Client: The target is large ribosomal subunit protein bL21, from bacteria.

Target sequence: MYAIIEVGGKQYKVEEGMELYTEKLVGYEPGAEVVLDKVLFVKGDSAKIGKPYVENAKVVAEVVKHGKDKKVLVVKFQGRKNYRRKKGHRQHYTALKIKKIEA

Starting minibinder sequence: GEEEEAENEALLALLSDDIQNNILLSIEMVEESKKEPDARGLYPAFYEVYRIQLARFAAEDPLAGYVFRRMFNYTMRKYQ

Backbone model:
């Protein structure tokens, strides 16, 4: 079972137990519960597509941490072993632990 | 066919990673929903998603709107 959700204008495919990195969620501290109710799609036994959001669907997550890091540059530029930080943009992010998909 | 798919993938690759991701996930929603036994009942919802998402993509980047339109139309034809 998975869902496609919208956070900060970006779409994410999520499953329970997953750690998700989003743009920073202001006003939440590590350990806080976040309810993500902008659910575009849920695939379980059947598919549920929203108009644009699936009614009565939500994703419950816990804030793991906030950080400031190079999300895109790390993944695309370097290859695996000889990573080196480029002078560049640091992206403020929130790491979320996906606890439950309710639909 | 395969030629249209390859063209769509090549055009998609010209977009930013975030836009590519959003387009691909929007297409996945429709592709997975078309596999349902009663998919025809969902066609109005597919076109509503298309209308909303097309406007959003085109506002970010006209090429994104074009690519999404191409991929959505291909998806609707492929799974009839």
């Amino acid at each position: 079972m998975y869902a496609i959700i919208e956070v900060g204008g970006k779409q994410y495919k999520v499953e329970e137990g997953m750690e998700l990195y989003t743009e920073k969620l202001v006003g939440y501290e590590p350990g806080a519960e976040v309810v993500l109710d902008k659910v575009l799609f849920v695939k379980g036994d059947s598919a549920k597509i929203g108009k644009p959001y699936v009614e009565n669907a939500k994703v419950v997550a816990e804030v793991v941490k906030h950080g400031k890091d190079k999300k895109v540059l790390v993944v695309k530029f370097q290859g695996r072993k000889n990573y080196r930080r480029k002078k560049g943009h640091r992206q403020h992010y929130t790491a979320l632990k996906i606890k439950k998909i309710e639909a | 066919g395969e030629e249209e798919e390859a063209e769509n993938e090549a055009l998609l690759a010209l977009l930013s990673d975030d836009i590519q991701n959003n387009i691909l996930l929007s297409i996945e929603m429709v592709e997975e929903s078309k596999k349902e036994p009663d998919a025809r009942g969902l066609y109005p919802a597919f076109y509503e998603v298309y209308r909303i998402q097309l406007a959003r993509f085109a506002a970010e980047d006209p090429l994104a709107g074009y690519v999404f339109r191409r991929m959505f139309n291909y998806t609707m034809r492929k799974y009839q």

Consultant: All structures and binding outcomes here are computed by a model rather than measured.

Client: What happens when the binder's valine 30 is changed to leucine?

Consultant: Val30, in the second helix, only grazes the target's Ile49. Predicted binding is about the same with leucine, so the starting design remains the running best. Leu30 has no steady contact with the target, which suggests that this position contributes little directly.

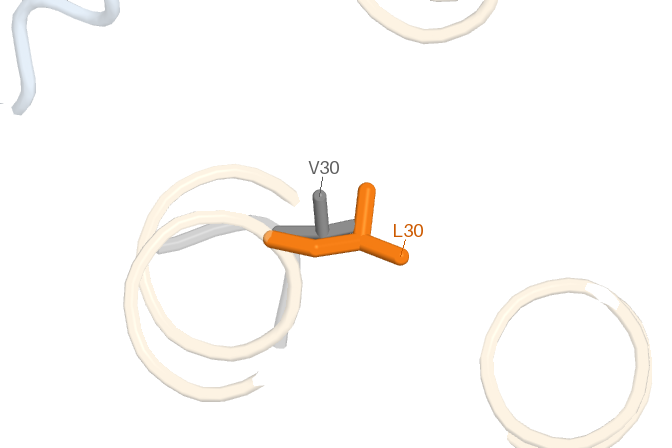
Valine 30 to leucine, with the old side chain gray and the new one orange; target residues, blue in the close-ups, are too distant to appear here. Each close-up shows one of several predicted models, with close polar atoms joined by dashes; only those that persist from model to model count as bonds in the text.

Client: What about serine 33 to alanine?

Consultant: Ser33, a turn further along, lies at the fringe of the target's Phe41, Ala47 and Ile49. The variant comes out level in the prediction. Ala33 still brushes the first two, and the binder shifts, bringing its Leu24 against the target's Phe77. The serine hydroxyl seems dispensable.

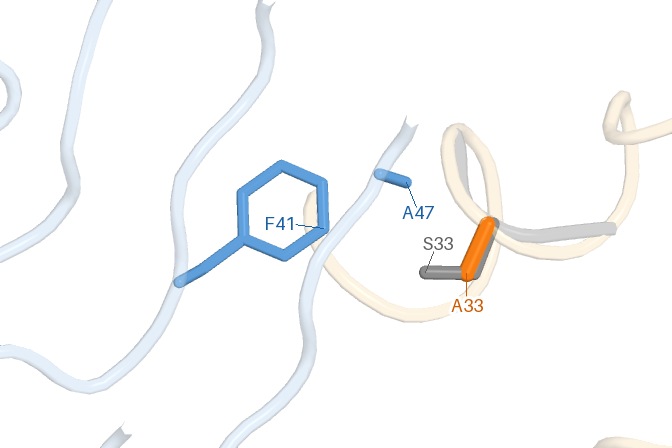
Serine 33 to alanine, beside the target's Phe41 and Ala47.

Client: How does aspartate 18 to tryptophan fare?

Consultant: Asp18, also in the second helix, rests against the target's Lys10 and forms a salt bridge with it. Predicted binding is far weaker. The model cannot place this variant reliably, so its contacts are unknown. Losing the charge pair, adding a bulky ring, or both could be responsible.

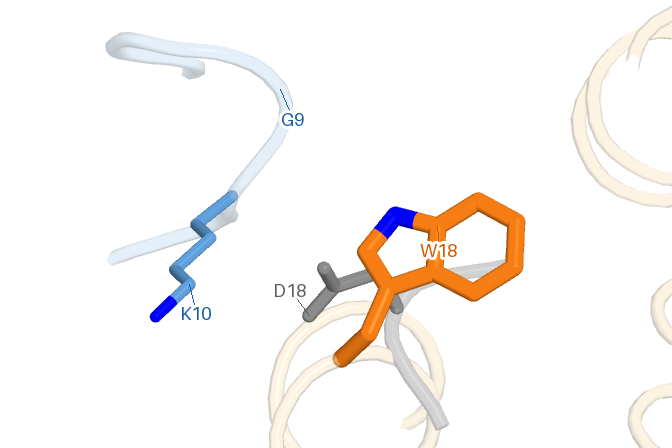
Aspartate 18 to tryptophan, with the target's Gly9 and Lys10.

Client: And asparagine 21 to phenylalanine?

Consultant: The binder's Asn21 makes a hydrogen bond to the backbone of the target's Gln11. The prediction hardly changes. Phe21 cannot make that bond and only skims Gln11, so the bond appears to be optional. The running best keeps its asparagine.

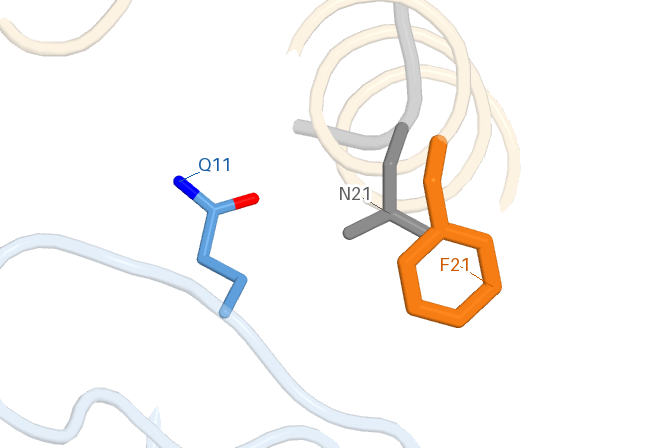
Asparagine 21 to phenylalanine, next to the target's Gln11.

Client: What does serine 33 to tyrosine do?

Consultant: It puts a large ring where serine only just reaches the target's Phe41, Ala47 and Ile49. The variant is expected to bind about as well as the running best. Tyr33 settles against Ala47 and Ile49, but the binder moves, and its Met29 and Phe46 lose contact with that isoleucine. The gains and losses may cancel.

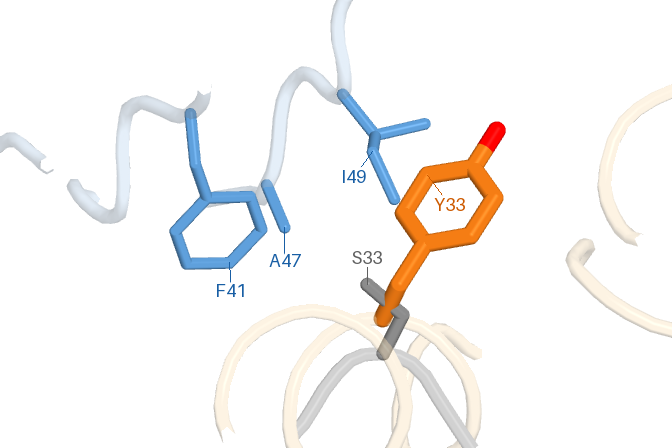
Serine 33 to tyrosine, with the target's Phe41, Ala47 and Ile49.

Client: What comes of changing leucine 25 to phenylalanine?

Consultant: Leu25, in the middle of the second helix, nestles against the target's strand residues Ile4, Gln11 and Tyr12. This variant comes out far behind in the prediction, with no dependable bound arrangement. A plausible reading is that the larger, flat ring fits poorly in a space that suits branched leucine.

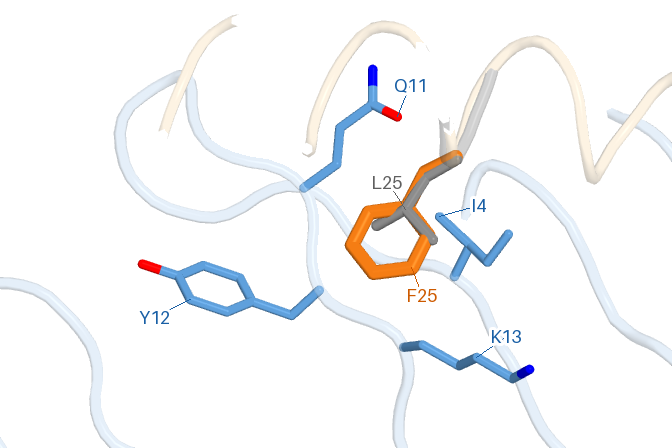
Leucine 25 to phenylalanine, among the target's Ile4, Gln11, Tyr12 and Lys13.

Client: And methionine 29 to tryptophan?

Consultant: The binder's Met29 lies on a hydrophobic patch formed by the target's Ile4, Leu40, Phe41 and Ile49. With tryptophan, the design is expected to be a much weaker binder, and its position on the target becomes uncertain. Methionine can bend to follow an uneven surface, whereas the rigid indole is probably too bulky here.

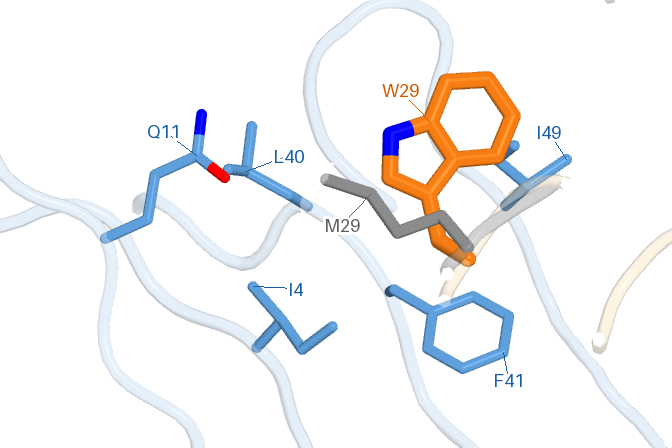
Methionine 29 to tryptophan, with the target's Ile4, Gln11, Leu40, Phe41 and Ile49.

Client: How about glutamate 36 to methionine?

Consultant: Glu36, in a binder loop, forms a salt bridge with the target's Lys43, touches Ser46 and Ala47, and hydrogen bonds to the Ala47 backbone. Predicted binding is essentially unchanged. Met36 keeps only the Ser46 contact, and the binder repositions. Fresh packing against the target's Lys13 and Lys51 may compensate, or these loop interactions may simply be worth little.

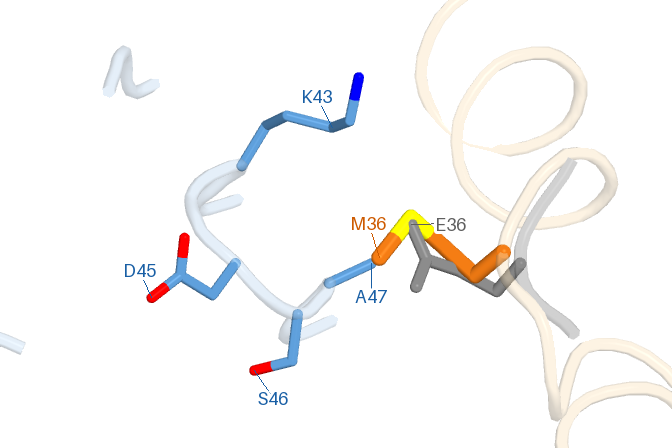
Glutamate 36 to methionine, near the target's Lys43, Asp45, Ser46 and Ala47.

Client: What is the effect of asparagine 22 to leucine?

Consultant: Asn22, in the second helix, leans on the target's Gln11 and hydrogen bonds to the backbone of both Gly9 and Gln11. The variant is far inferior by the score, and no trustworthy complex emerges. Leucine is similar in size but lacks the amide, so the missing hydrogen bonds are the likely cause.

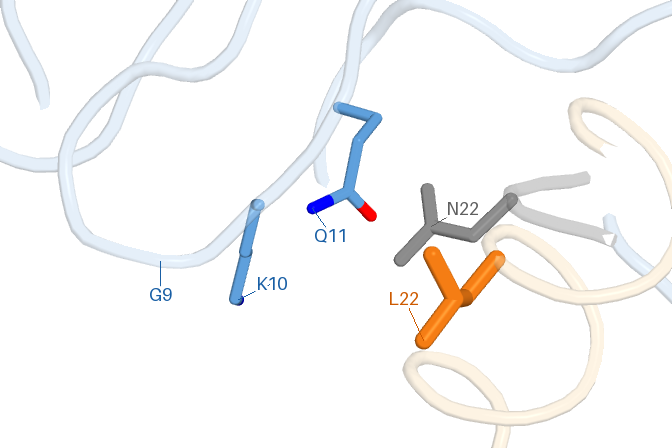
Asparagine 22 to leucine, beside the target's Gly9, Lys10 and Gln11.

Client: What about leucine 25 to histidine?

Consultant: This again replaces the leucine seated on the target's Ile4, Gln11 and Tyr12. Predicted binding is much weaker, and the model finds no convincing placement. Histidine is both flat and polar, so it probably matches neither the shape nor the partly hydrophobic character of this spot.

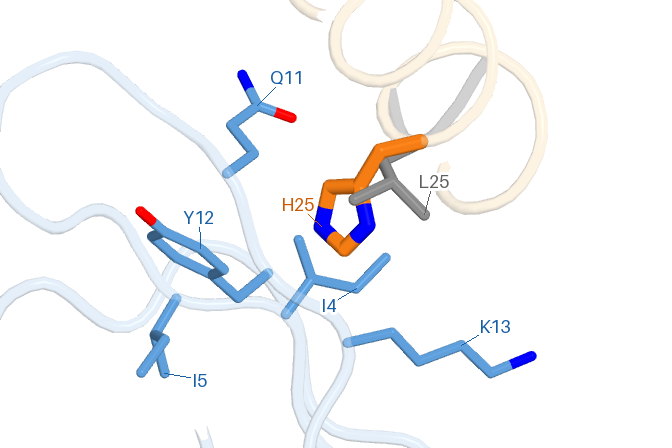
Leucine 25 to histidine, with the target's Ile4, Ile5, Gln11, Tyr12 and Lys13.

Client: And serine 33 to leucine?

Consultant: The running best still has serine at the edge of the target's Phe41, Ala47 and Ile49. Leucine comes out behind in the prediction. Leu33 presses on Phe41, while the binder shifts and its Met29 and Phe46 leave the target's Ile49. Tyrosine loses those same contacts without a penalty, perhaps because it covers Ile49 itself, which leucine does not.

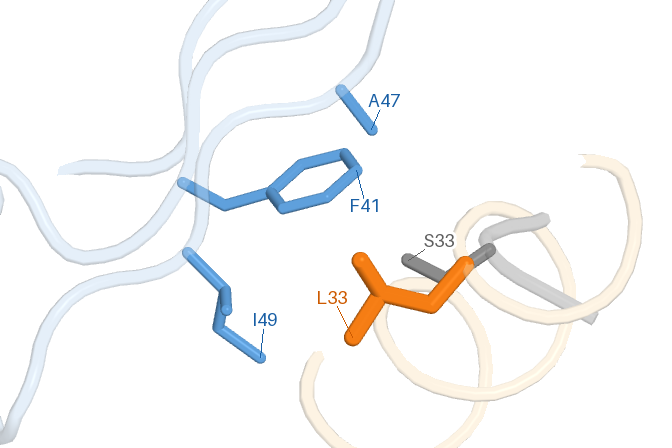
Serine 33 to leucine, near the target's Phe41, Ala47 and Ile49.

Client: How does aspartate 17 to glutamate compare?

Consultant: Asp17, early in the second helix, forms a salt bridge with the target's Lys76. The two designs are about equal by the score. Glu17 keeps the charge but has no lasting partner on the target, which suggests that the bridge adds little.

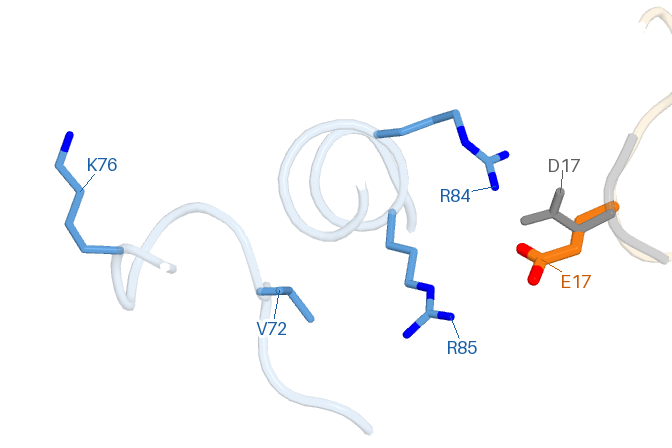
Aspartate 17 to glutamate, with the target's Val72, Lys76, Arg84 and Arg85.

Client: What happens with leucine 25 to serine?

Consultant: A small polar group takes leucine's place against the target's Ile4, Gln11 and Tyr12. The variant falls far behind in the prediction and has no reliable bound structure. Serine presumably leaves the site underfilled. Together with phenylalanine and histidine, it points to a need for both leucine's shape and its hydrophobicity. The starting design is still the running best.

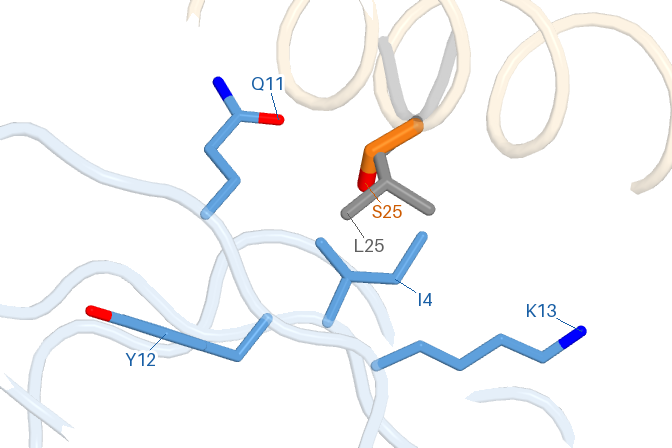
Leucine 25 to serine, among the target's Ile4, Gln11, Tyr12 and Lys13.

Client: And valine 49 to glutamine?

Consultant: Val49, in the binder's third helix, sits against the target's Ile49. Predicted binding is stronger, and this variant becomes the running best. With the binder repositioned, Gln49 retains that contact, also touches the target's Pro52, and hydrogen bonds to the backbone of its Leu40, Gly50 and Pro52. The likely benefit is that a longer side chain ending in an amide satisfies backbone groups that valine cannot.

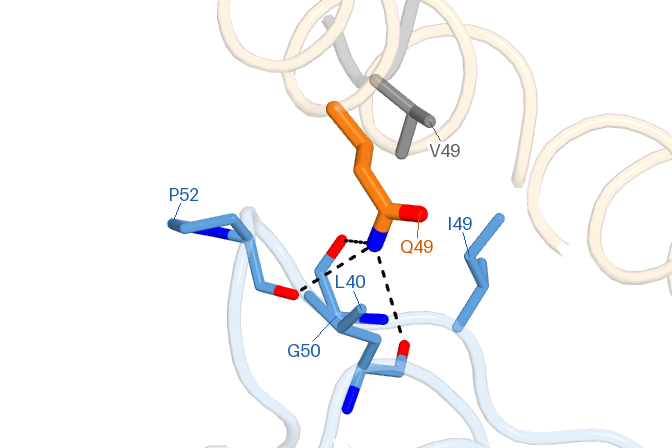
Valine 49 to glutamine, with the target's Leu40, Ile49, Gly50 and Pro52.

Client: With Gln49 carried forward, what does glutamate 28 to leucine do?

Consultant: Glu28, in the second helix, hydrogen bonds to the target's Tyr2 and pairs with the charge of its Lys13. The variant roughly ties with the running best in the prediction and is not kept. Leu28 has only glancing contact with the target's Tyr2, Ile4 and Lys13. The lost polar interactions may offer little net benefit because water competes for them.

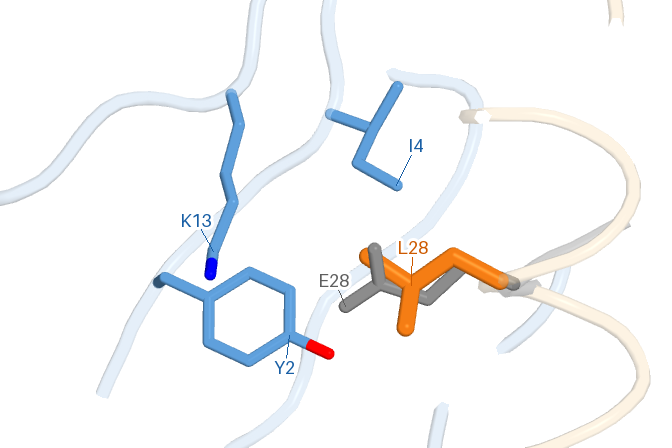
Glutamate 28 to leucine, beside the target's Tyr2, Ile4 and Lys13.

Client: What about phenylalanine 46 to isoleucine?

Consultant: Phe46, in the third helix, rests on the target's Ile49. The variant is expected to be a much stronger binder and becomes the running best, carrying both Ile46 and Gln49. Ile46 meets the same target residue, so the contacts alone do not explain the gain. The smaller, branched side chain may fit there more comfortably.

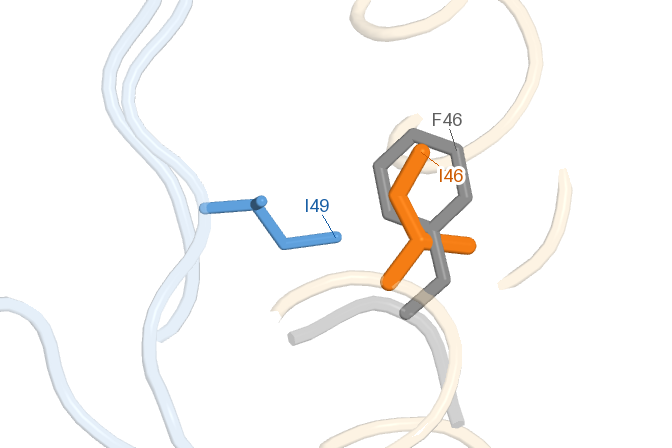
Phenylalanine 46 to isoleucine, next to the target's Ile49.

Client: How does glutamine 53 to leucine fare?

Consultant: Gln53, further along the third helix, is only lightly in touch with the target's Gln11 and Leu40. Predicted binding stays about the same, so the glutamine remains. Leu53 merely grazes Gln11, apparently burying too little surface to matter.

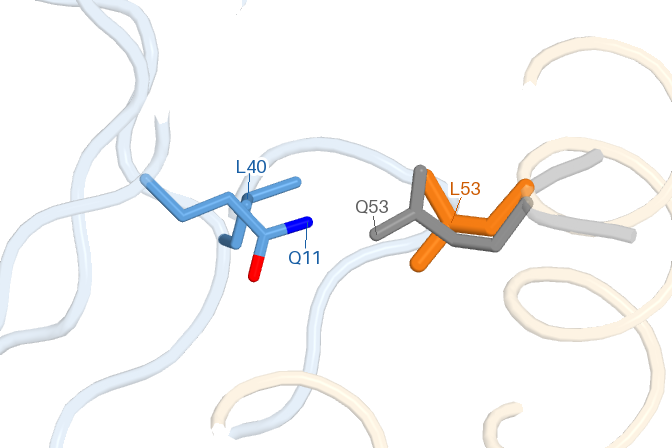
Glutamine 53 to leucine, with the target's Gln11 and Leu40.

Client: Which design is best overall?

Consultant: It is the variant with two substitutions, valine 49 to glutamine and phenylalanine 46 to isoleucine. Its predicted binding is far stronger than that of the starting design, and its interface is modelled with confidence.

Its sequence is: GEEEEAENEALLALLSDDIQNNILLSIEMVEESKKEPDARGLYPAIYEQYRIQLARFAAEDPLAGYVFRRMFNYTMRKYQ

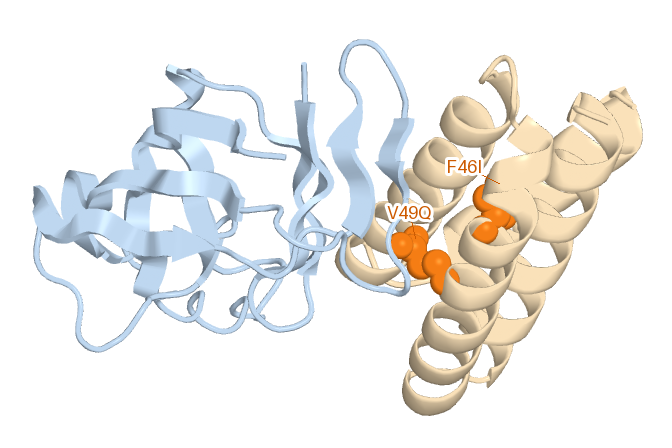
The whole final complex, with the target pale blue, the binder pale orange and the substituted side chains, Ile46 and Gln49, as orange spheres.

Client: What does this target want from a binder?

Consultant: The predictions favor well-fitted, nonaromatic hydrophobic side chains at the center. That means binder Leu25 against the target's Ile4, Gln11 and Tyr12, flexible Met29 against its Ile4, Leu40 and Phe41, and Ile46 against its Ile49. The advantage of Ile46 is seen only in a design that already has Gln49.

Around that center, they favor amides that reach the target's backbone: binder Asn22 for Gly9 and Gln11, and binder Gln49 for Leu40, Gly50 and Pro52. They also favor keeping Asp18 opposite the target's Lys10, although tryptophan alone cannot separate the effect of charge from that of size.

Other polar contacts look less important, since the substitutions at binder positions 17, 21, 28 and 36 give them up with little predicted change. Position 30 and position 53 gain nothing clear from leucine. What the predictions disfavor is a ring or a small polar residue at 25, tryptophan at 18 or 29, and leucine at 22 or 33.